The target was elongation factor 1-beta, a nucleotide exchange factor of protein synthesis. The binder was a 90-residue helical minibinder. No experimental measurements were used: the structures and the binding effects described here are all computational predictions.

Target sequence: MGEVIIGFKIYPKAVETDLEQLRGEIGKGLPSQARVHMSRFEPIAFGLNALLMDIIIPEQGELADKVEEIIRSNANVENVEVLSQRRVLKL

Starting binder sequence: PSKEEIKEKIIEAYKESGGNPDDFLESLEEVKKKYGKELGKEEIVELYHELFDYLFEEIEDSEAFYKFEEVLDEVFHELMEEVEEEEENQ

Predicted starting complex, target first:
Amino acid sequence: MGEVIIGFKIYPKAVETDLEQLRGEIGKGLPSQARVHMSRFEPIAFGLNALLMDIIIPEQGELADKVEEIIRSNANVENVEVLSQRRVLKL
Amino acid sequence: PSKEEIKEKIIEAYKESGGNPDDFLESLEEVKKKYGKELGKEEIVELYHELFDYLFEEIEDSEAFYKFEEVLDEVFHELMEEVEEEEENQ
């Protein structure tokens, strides 16, 4: 059984959006099979940062779409881009 | 060379690539050809994740990071497949 790591770039609705809180909300909303591998904030423009999240999930065809929809549906998320989707290297 | 020495060679390949993922691919393939057989499967997995973490910390631009990560991912999956094929032929 394999895992996939997906890199999401998450654009908040406003400069005032609390990215620490947004990161926490998204993490808590993920299905139990998903886990956050790494996250950081990335400057986009003056005062505006994106939230970058690498999320690991089992290779299940619908789970990646489900995770993206959870992120996109968050009230503080303006948009989300998938920057990468790769199989996790494991024994 | 040890896993740590091979890691240092790959980091050097990254630094010498000058932000060009195609140059990184070329250099990383050379490191794989020269030294890939020195690594067991557990070391390959450990090295991949250590390098993933290194690039994530080193490359502030996410789009650039994922271009380099794609190269790393492709080459390391190739290496793992080569090791698995050799085990099947033994």

In the model, the starting design laid its third and fourth helices, and the loop joining them, across the target's strands and its C-terminal tail. On helix 3, binder Val45, Tyr48 and His49 met the tail at target Leu89 to Leu91, while Phe52 and Phe56 lay near target His37, Met38 and Arg40. On helix 4, Ser62 bonded to target Glu42, Tyr66 filled a site lined by target Gly7, Leu52, Asp54, Leu83 and Ser84, and Glu70 and Asp73 paired with target Arg86. Each mutant below was compared with the reference, meaning the best design at that point.

**Mutant 1: positions 52 and 66**

Relative to the reference, tyrosine in place of Phe52 together with glycine in place of Tyr66 was predicted to make the interaction with the target much weaker. Phe52 had packed on target His37 and Met38; Tyr52 instead reached Ile5, His37 and Arg86, with hydrogen bonds to Asp54 and Arg86. Gly66 kept none of Tyr66's contacts. Glycine has no side chain to fill that site, which may explain the decline, although the pair did not separate the two effects. The reference was unchanged.

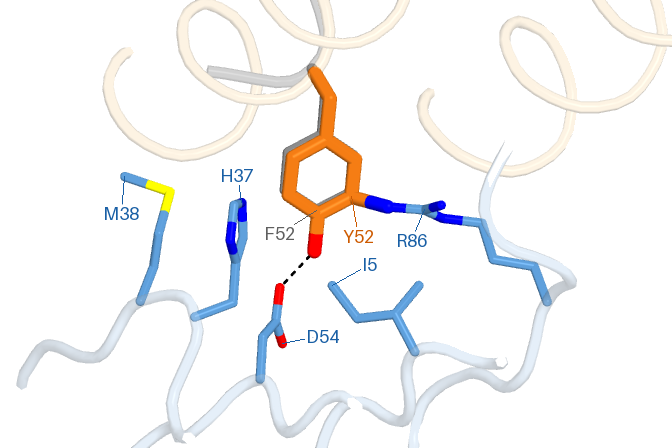
Close-up of tyrosine in place of Phe52, with the old side chain in gray, the new one in orange and target Ile5, His37, Met38, Asp54 and Arg86 in blue. These views use one predicted model apiece and draw its polar contacts as dashes; a bond that most other predictions lack is treated as absent in the text.

**Mutant 2: position 52**

Under asparagine in place of Phe52, predicted binding to the target was about unaffected. The aromatic packing on target His37 and Met38 gave way to slight contact with those residues and Arg86, and neighboring Asp53 and Phe56 each lost a contact. Since a smaller, polar residue cost so little, the phenylalanine probably contributed little here. The reference stayed as it was.

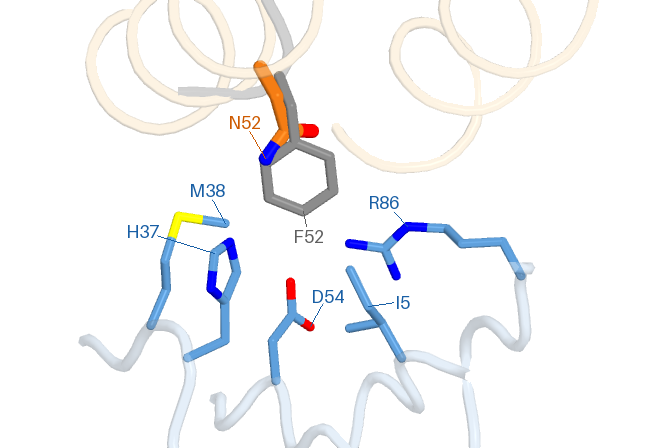
Close-up of asparagine in place of Phe52, near target Ile5, His37, Met38, Asp54 and Arg86.

**Mutant 3: positions 44 and 62**

Per the model, phenylalanine in place of Ile44 combined with asparagine in place of Ser62 probably impaired recognition of the target severely. Ile44 had only grazed target Leu89, whereas Ser62 had bonded to Glu42 through both backbone and side chain and packed on Leu52. The mutant's placement was too uncertain for its new contacts to be read, so the cause remained open. Neither mutation was kept.

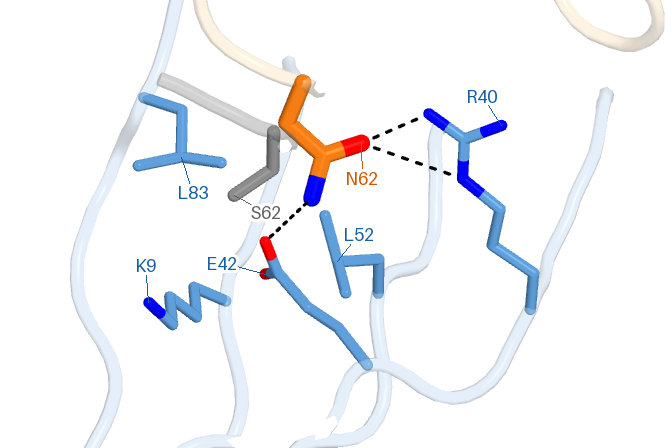
Close-up of asparagine in place of Ser62, near target Lys9, Arg40, Glu42, Leu52 and Leu83.

**Mutant 4: positions 45 and 77**

Introduced into the reference, isoleucine in place of Val45 and asparagine in place of His77 produced a large predicted loss in binding to the target. Val45 had packed on target Lys90 and Leu91, and His77 on Leu89, so both mutations fell where the binder met the tail. The model gave no reliable arrangement for the pair, and the contacts could not say which change mattered. The reference was retained.

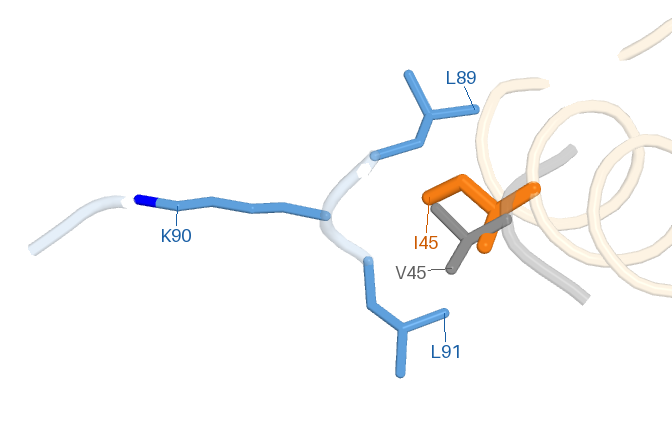
Close-up of isoleucine in place of Val45, near target Leu89, Lys90 and Leu91.

**Mutant 5: positions 65 and 69**

The predicted binding call for glutamine in place of Phe65 with aspartate in place of Glu69 was a large loss. In the reference, Phe65 had no lasting contact with the target, and Glu69 touched Ser84 and Arg86 only lightly. Those contacts did not explain so large an effect, and the mutant's own interface could not be modelled with confidence. Both mutations were dropped.

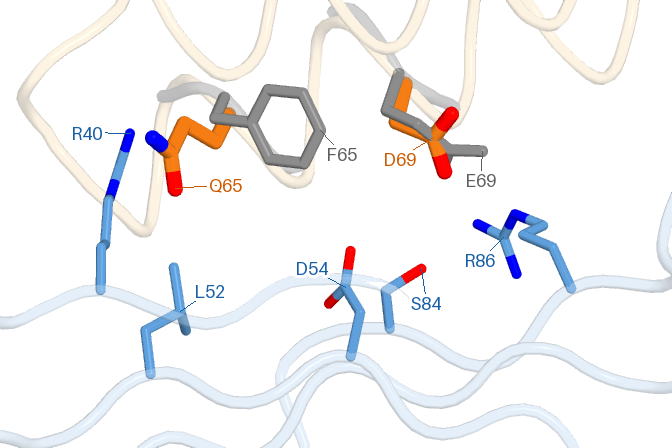
Close-up of glutamine in place of Phe65 and aspartate in place of Glu69, laid onto the earlier design's pose, near target Arg40, Leu52, Asp54, Ser84 and Arg86.

**Mutant 6: position 69**

Relative to the reference, methionine in place of Glu69 was predicted to make the interaction with the target neither clearly stronger nor clearly weaker. Like the glutamate, Met69 made only light contact with target Arg86. Some contacts of Val45, His49 and Asp53 also disappeared, without a matching penalty. The negative charge at position 69 was therefore probably not essential. The reference did not change.

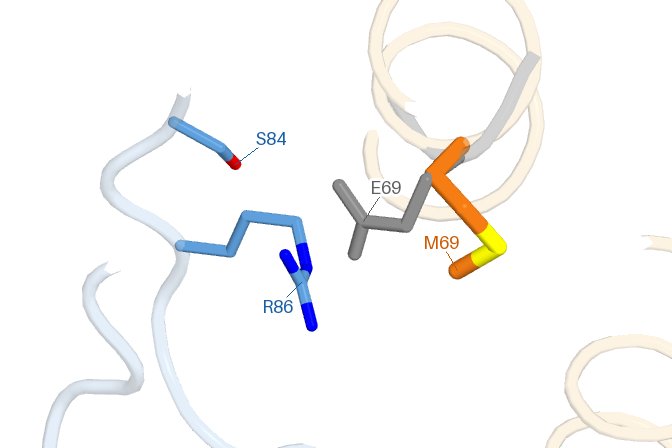
Close-up of methionine in place of Glu69, near target Ser84 and Arg86.

**Mutant 7: positions 44 and 56**

Under glycine in place of Ile44 and glutamine in place of Phe56, predicted binding to the target was far worse. Phe56 had packed on target Met38, Arg40 and Leu52, and its backbone had bonded to Arg40; Ile44 had done little. Polar glutamine is a poorer match for Met38 and Leu52, a possible reason, but the mutant had no dependable pose and the pair was not separated. The reference stood.

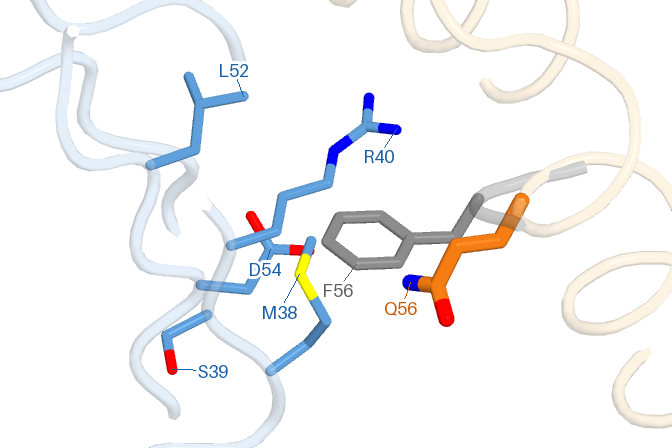
Close-up of glutamine in place of Phe56, near target Met38, Ser39, Arg40, Leu52 and Asp54.

**Mutant 8: position 66**

Per the model, methionine in place of Tyr66 probably impaired recognition of the target badly. Tyr66 had packed on target Gly7, Leu52, Asp54, Leu83 and Ser84 and hydrogen-bonded to Asp54. Met66 kept only the packing on Leu83. Methionine has neither an aromatic ring nor a hydroxyl, which likely accounts for the loss, and here no second mutation clouded the result. Tyr66 stayed in the reference.

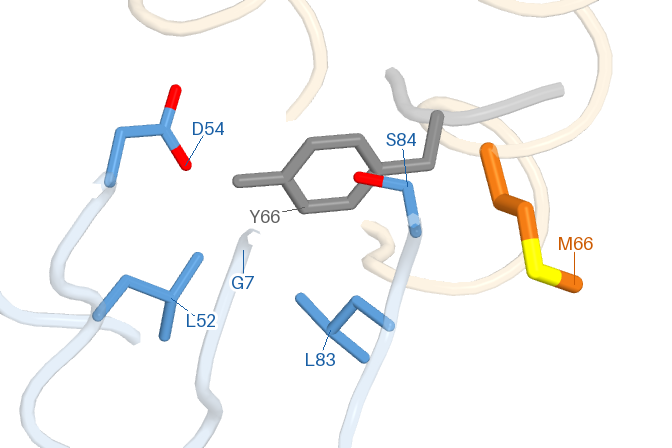
Close-up of methionine in place of Tyr66, near target Gly7, Leu52, Asp54, Leu83 and Ser84.

**Mutant 9: positions 56 and 66**

Introduced into the reference, methionine in place of Phe56 and phenylalanine in place of Tyr66 produced a large predicted loss in binding to the target. Phe66 would have kept the ring but lacked the hydroxyl needed for the bond to target Asp54, while Met56 replaced the ring that had met Met38, Arg40 and Leu52. No trustworthy pose was available, so neither change could be singled out. The reference was kept.

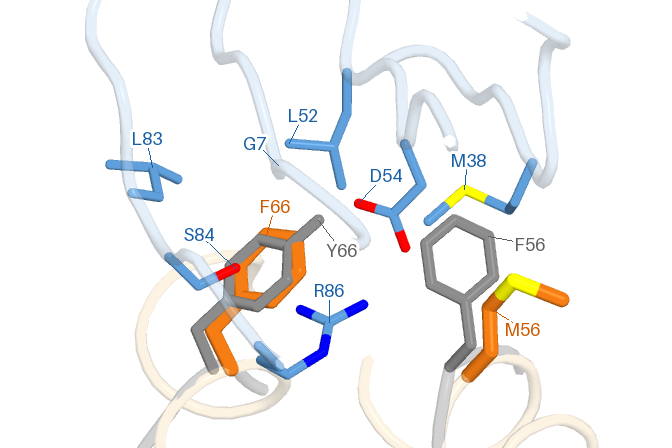
Close-up of methionine in place of Phe56 and phenylalanine in place of Tyr66, near target Gly7, Met38, Leu52, Asp54, Leu83, Ser84 and Arg86.

**Mutant 10: positions 52 and 84**

The predicted binding call for glutamate in place of Phe52 with lysine in place of Glu84 was a gain. Glu52 hydrogen-bonded to target His37, packed on Met38 and formed a salt bridge with Arg86, despite lying near the like charge of Asp54. Lys84, where the glutamate had made no steady contact, bonded to the backbone of Lys90. The new polar contacts probably helped, though their shares were unknown. Both mutations were carried forward in the new reference.

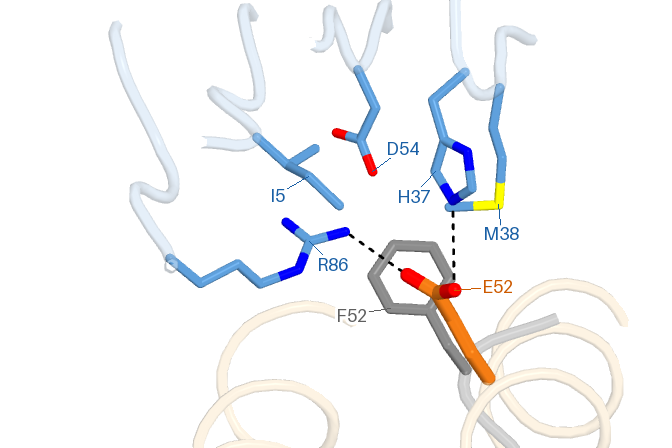
Close-up of glutamate in place of Phe52, near target Ile5, His37, Met38, Asp54 and Arg86.

**Mutant 11: positions 62 and 76**

Relative to the reference, tryptophan in place of Ser62 and valine in place of Phe76 were predicted to make the interaction with the target much weaker. Trp62 packed on target Arg40, Glu42 and Leu52 but lost both of Ser62's bonds to Glu42, and nearby Ile59 and Glu60 lost their backbone bonds to Arg40. Val76 still met Leu89. Tryptophan's bulk may have disturbed the loop, but the pair left this unproven. Neither mutation was adopted.

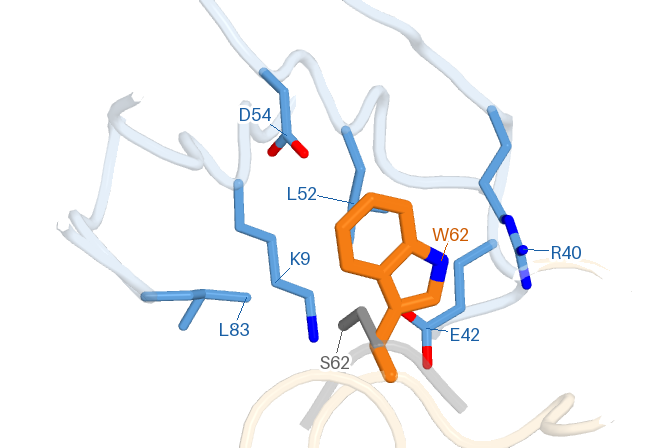
Close-up of tryptophan in place of Ser62, near target Lys9, Arg40, Glu42, Leu52, Asp54 and Leu83.

**Mutant 12: position 73**

Under asparagine in place of Asp73, predicted binding to the target was better. The aspartate had packed on target Arg86; Asn73 kept that packing and added a side-chain hydrogen bond to the backbone of Arg87. Glu70 also gained a bond to Ser84, while Met80 and Lys84 each lost a contact with the tail. The added bond probably outweighed the lost negative charge. Asn73 was carried into the new reference.

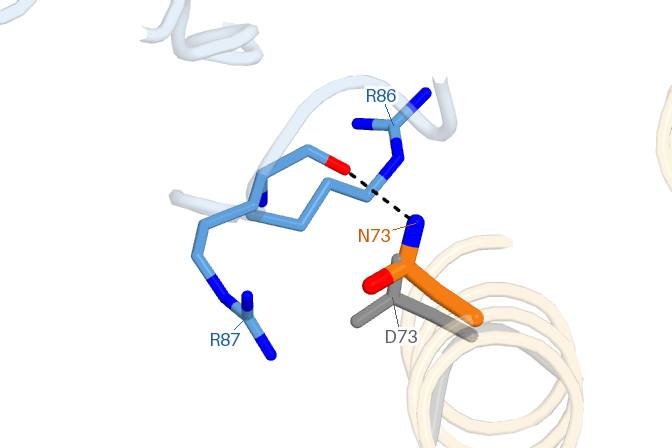
Close-up of asparagine in place of Asp73, near target Arg86 and Arg87.

**Mutant 13: positions 69 and 76**

Per the model, glutamine in place of Glu69 and leucine in place of Phe76 probably left recognition of the target about intact. By this point Glu69 formed a salt bridge with target Arg86; Gln69 replaced it with a hydrogen bond and kept the packing. Leu76 touched Leu89 less than the phenylalanine had, while Met80 regained that residue and Val45 lost it. A neutral polar side chain can still bond to arginine, which may explain the small net effect. The reference was unchanged.

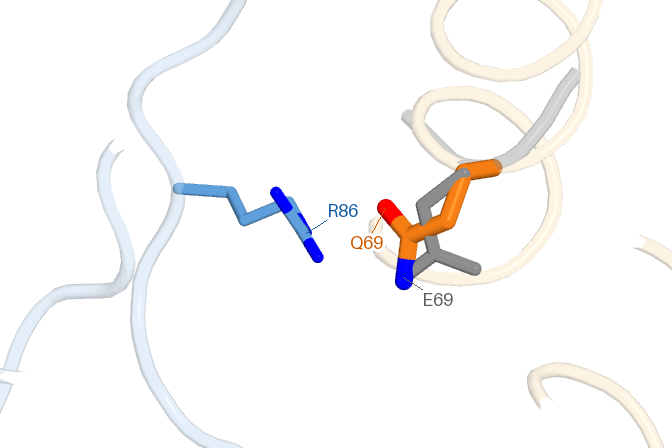
Close-up of glutamine in place of Glu69, near target Arg86.

**Mutant 14: positions 65 and 69**

Introduced into the reference, tyrosine in place of Phe65 and valine in place of Glu69 produced a predicted gain in binding to the target. Phe65 had packed on target Met38; Tyr65 hydrogen-bonded to Arg86 instead. Val69 gave up the glutamate's salt bridge with Arg86 but still packed on it. The tyrosine hydroxyl may have compensated for the lost charge, though the two effects were not separated. Both mutations entered the new reference.

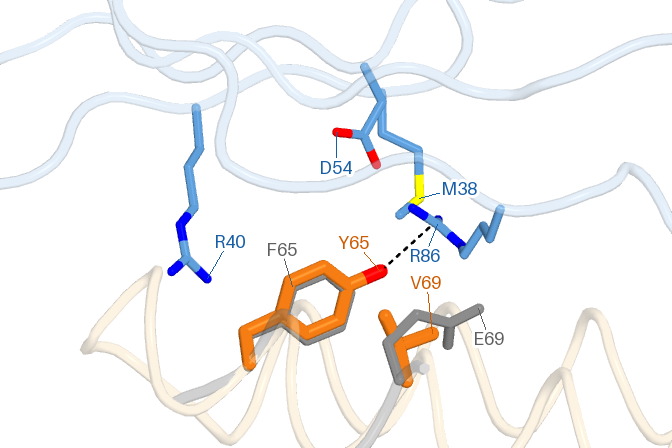
Close-up of tyrosine in place of Phe65 and valine in place of Glu69, near target Met38, Arg40, Asp54 and Arg86.

**Mutant 15: positions 56 and 73**

The predicted binding call for alanine in place of Phe56 with tyrosine in place of Asn73 was a large loss. Phe56 had packed on target Met38, Ser39 and Arg40 and bonded to Arg40 through its backbone; Ala56 only brushed Arg40. Tyr73 moved to Arg87 and Leu89, losing Asn73's contacts with Arg86 and the Arg87 backbone. Alanine is too small to replace the ring, a likely contributor, but the pair did not isolate it. The reference was retained.

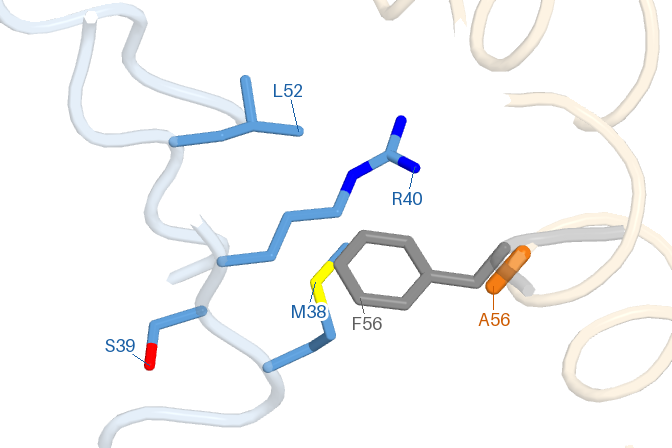
Close-up of alanine in place of Phe56, near target Met38, Ser39, Arg40 and Leu52.

**Mutant 16: positions 45 and 52**

Relative to the reference, tyrosine in place of Val45 and arginine in place of Glu52 were predicted to make the interaction with the target weaker. Tyr45 still packed on target Leu89 and Leu91. Arg52 kept its contacts with His37 but lost Met38 and the salt bridge with Arg86. Two positive charges cannot form such a pair, a probable reason for the decline, although Tyr45 was not tested alone. Neither mutation was kept.

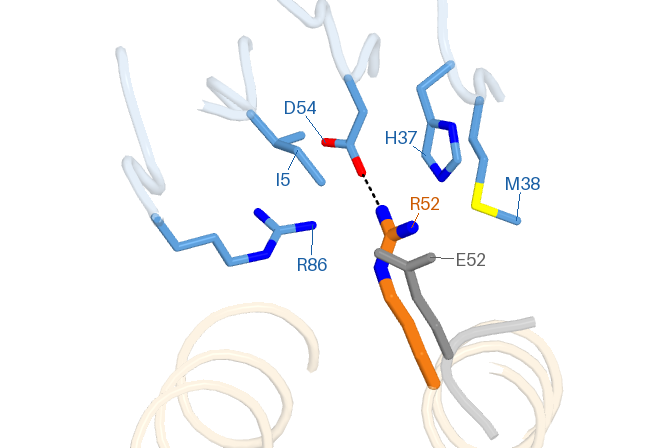
Close-up of arginine in place of Glu52, near target Ile5, His37, Met38, Asp54 and Arg86.

**The best design**

The reference set by mutant 14 remained the best overall and was predicted to bind far better than the starting design. It carried Glu52, Tyr65, Val69, Asn73 and Lys84.

Final binder sequence: PSKEEIKEKIIEAYKESGGNPDDFLESLEEVKKKYGKELGKEEIVELYHELEDYLFEEIEDSEAYYKFVEVLNEVFHELMEEVKEEEENQ

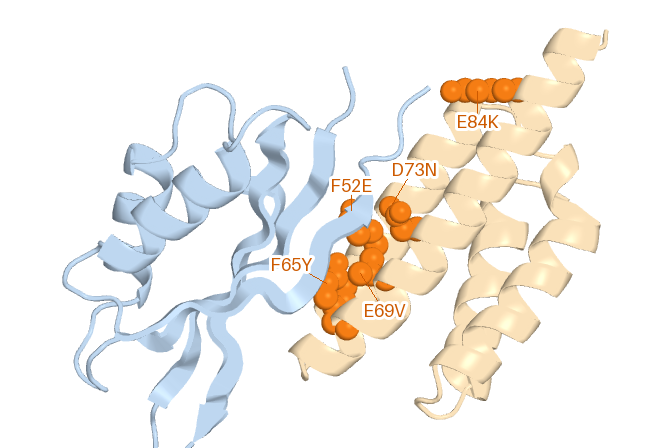
The whole final complex, with the target in pale blue, the binder in pale orange and the side chains that differ from the start as orange spheres.

**What this target wants from a binder**

The predictions most clearly favored tyrosine at position 66, where an aromatic ring and a hydroxyl served the site around target Leu52, Asp54 and Leu83; methionine alone failed there. They also favored keeping Phe56 against Met38 and Arg40, and the small, polar Ser62 beside Glu42, but every replacement at these two positions was tested alongside another mutation. Position 52 tolerated asparagine and seemed to suit an acidic side chain facing His37 and Arg86; arginine appeared unfavorable. At position 73, asparagine was favored over aspartate in a direct test. Position 69 did not appear to need a charge, and valine there did well alongside Tyr65. Against the tail, the predictions favored retaining Val45 and His77, with Lys84 as a possible addition, though none of these was isolated. The main things to avoid were losing the ring at position 66, probably shrinking position 56, and placing positive charge near Arg86.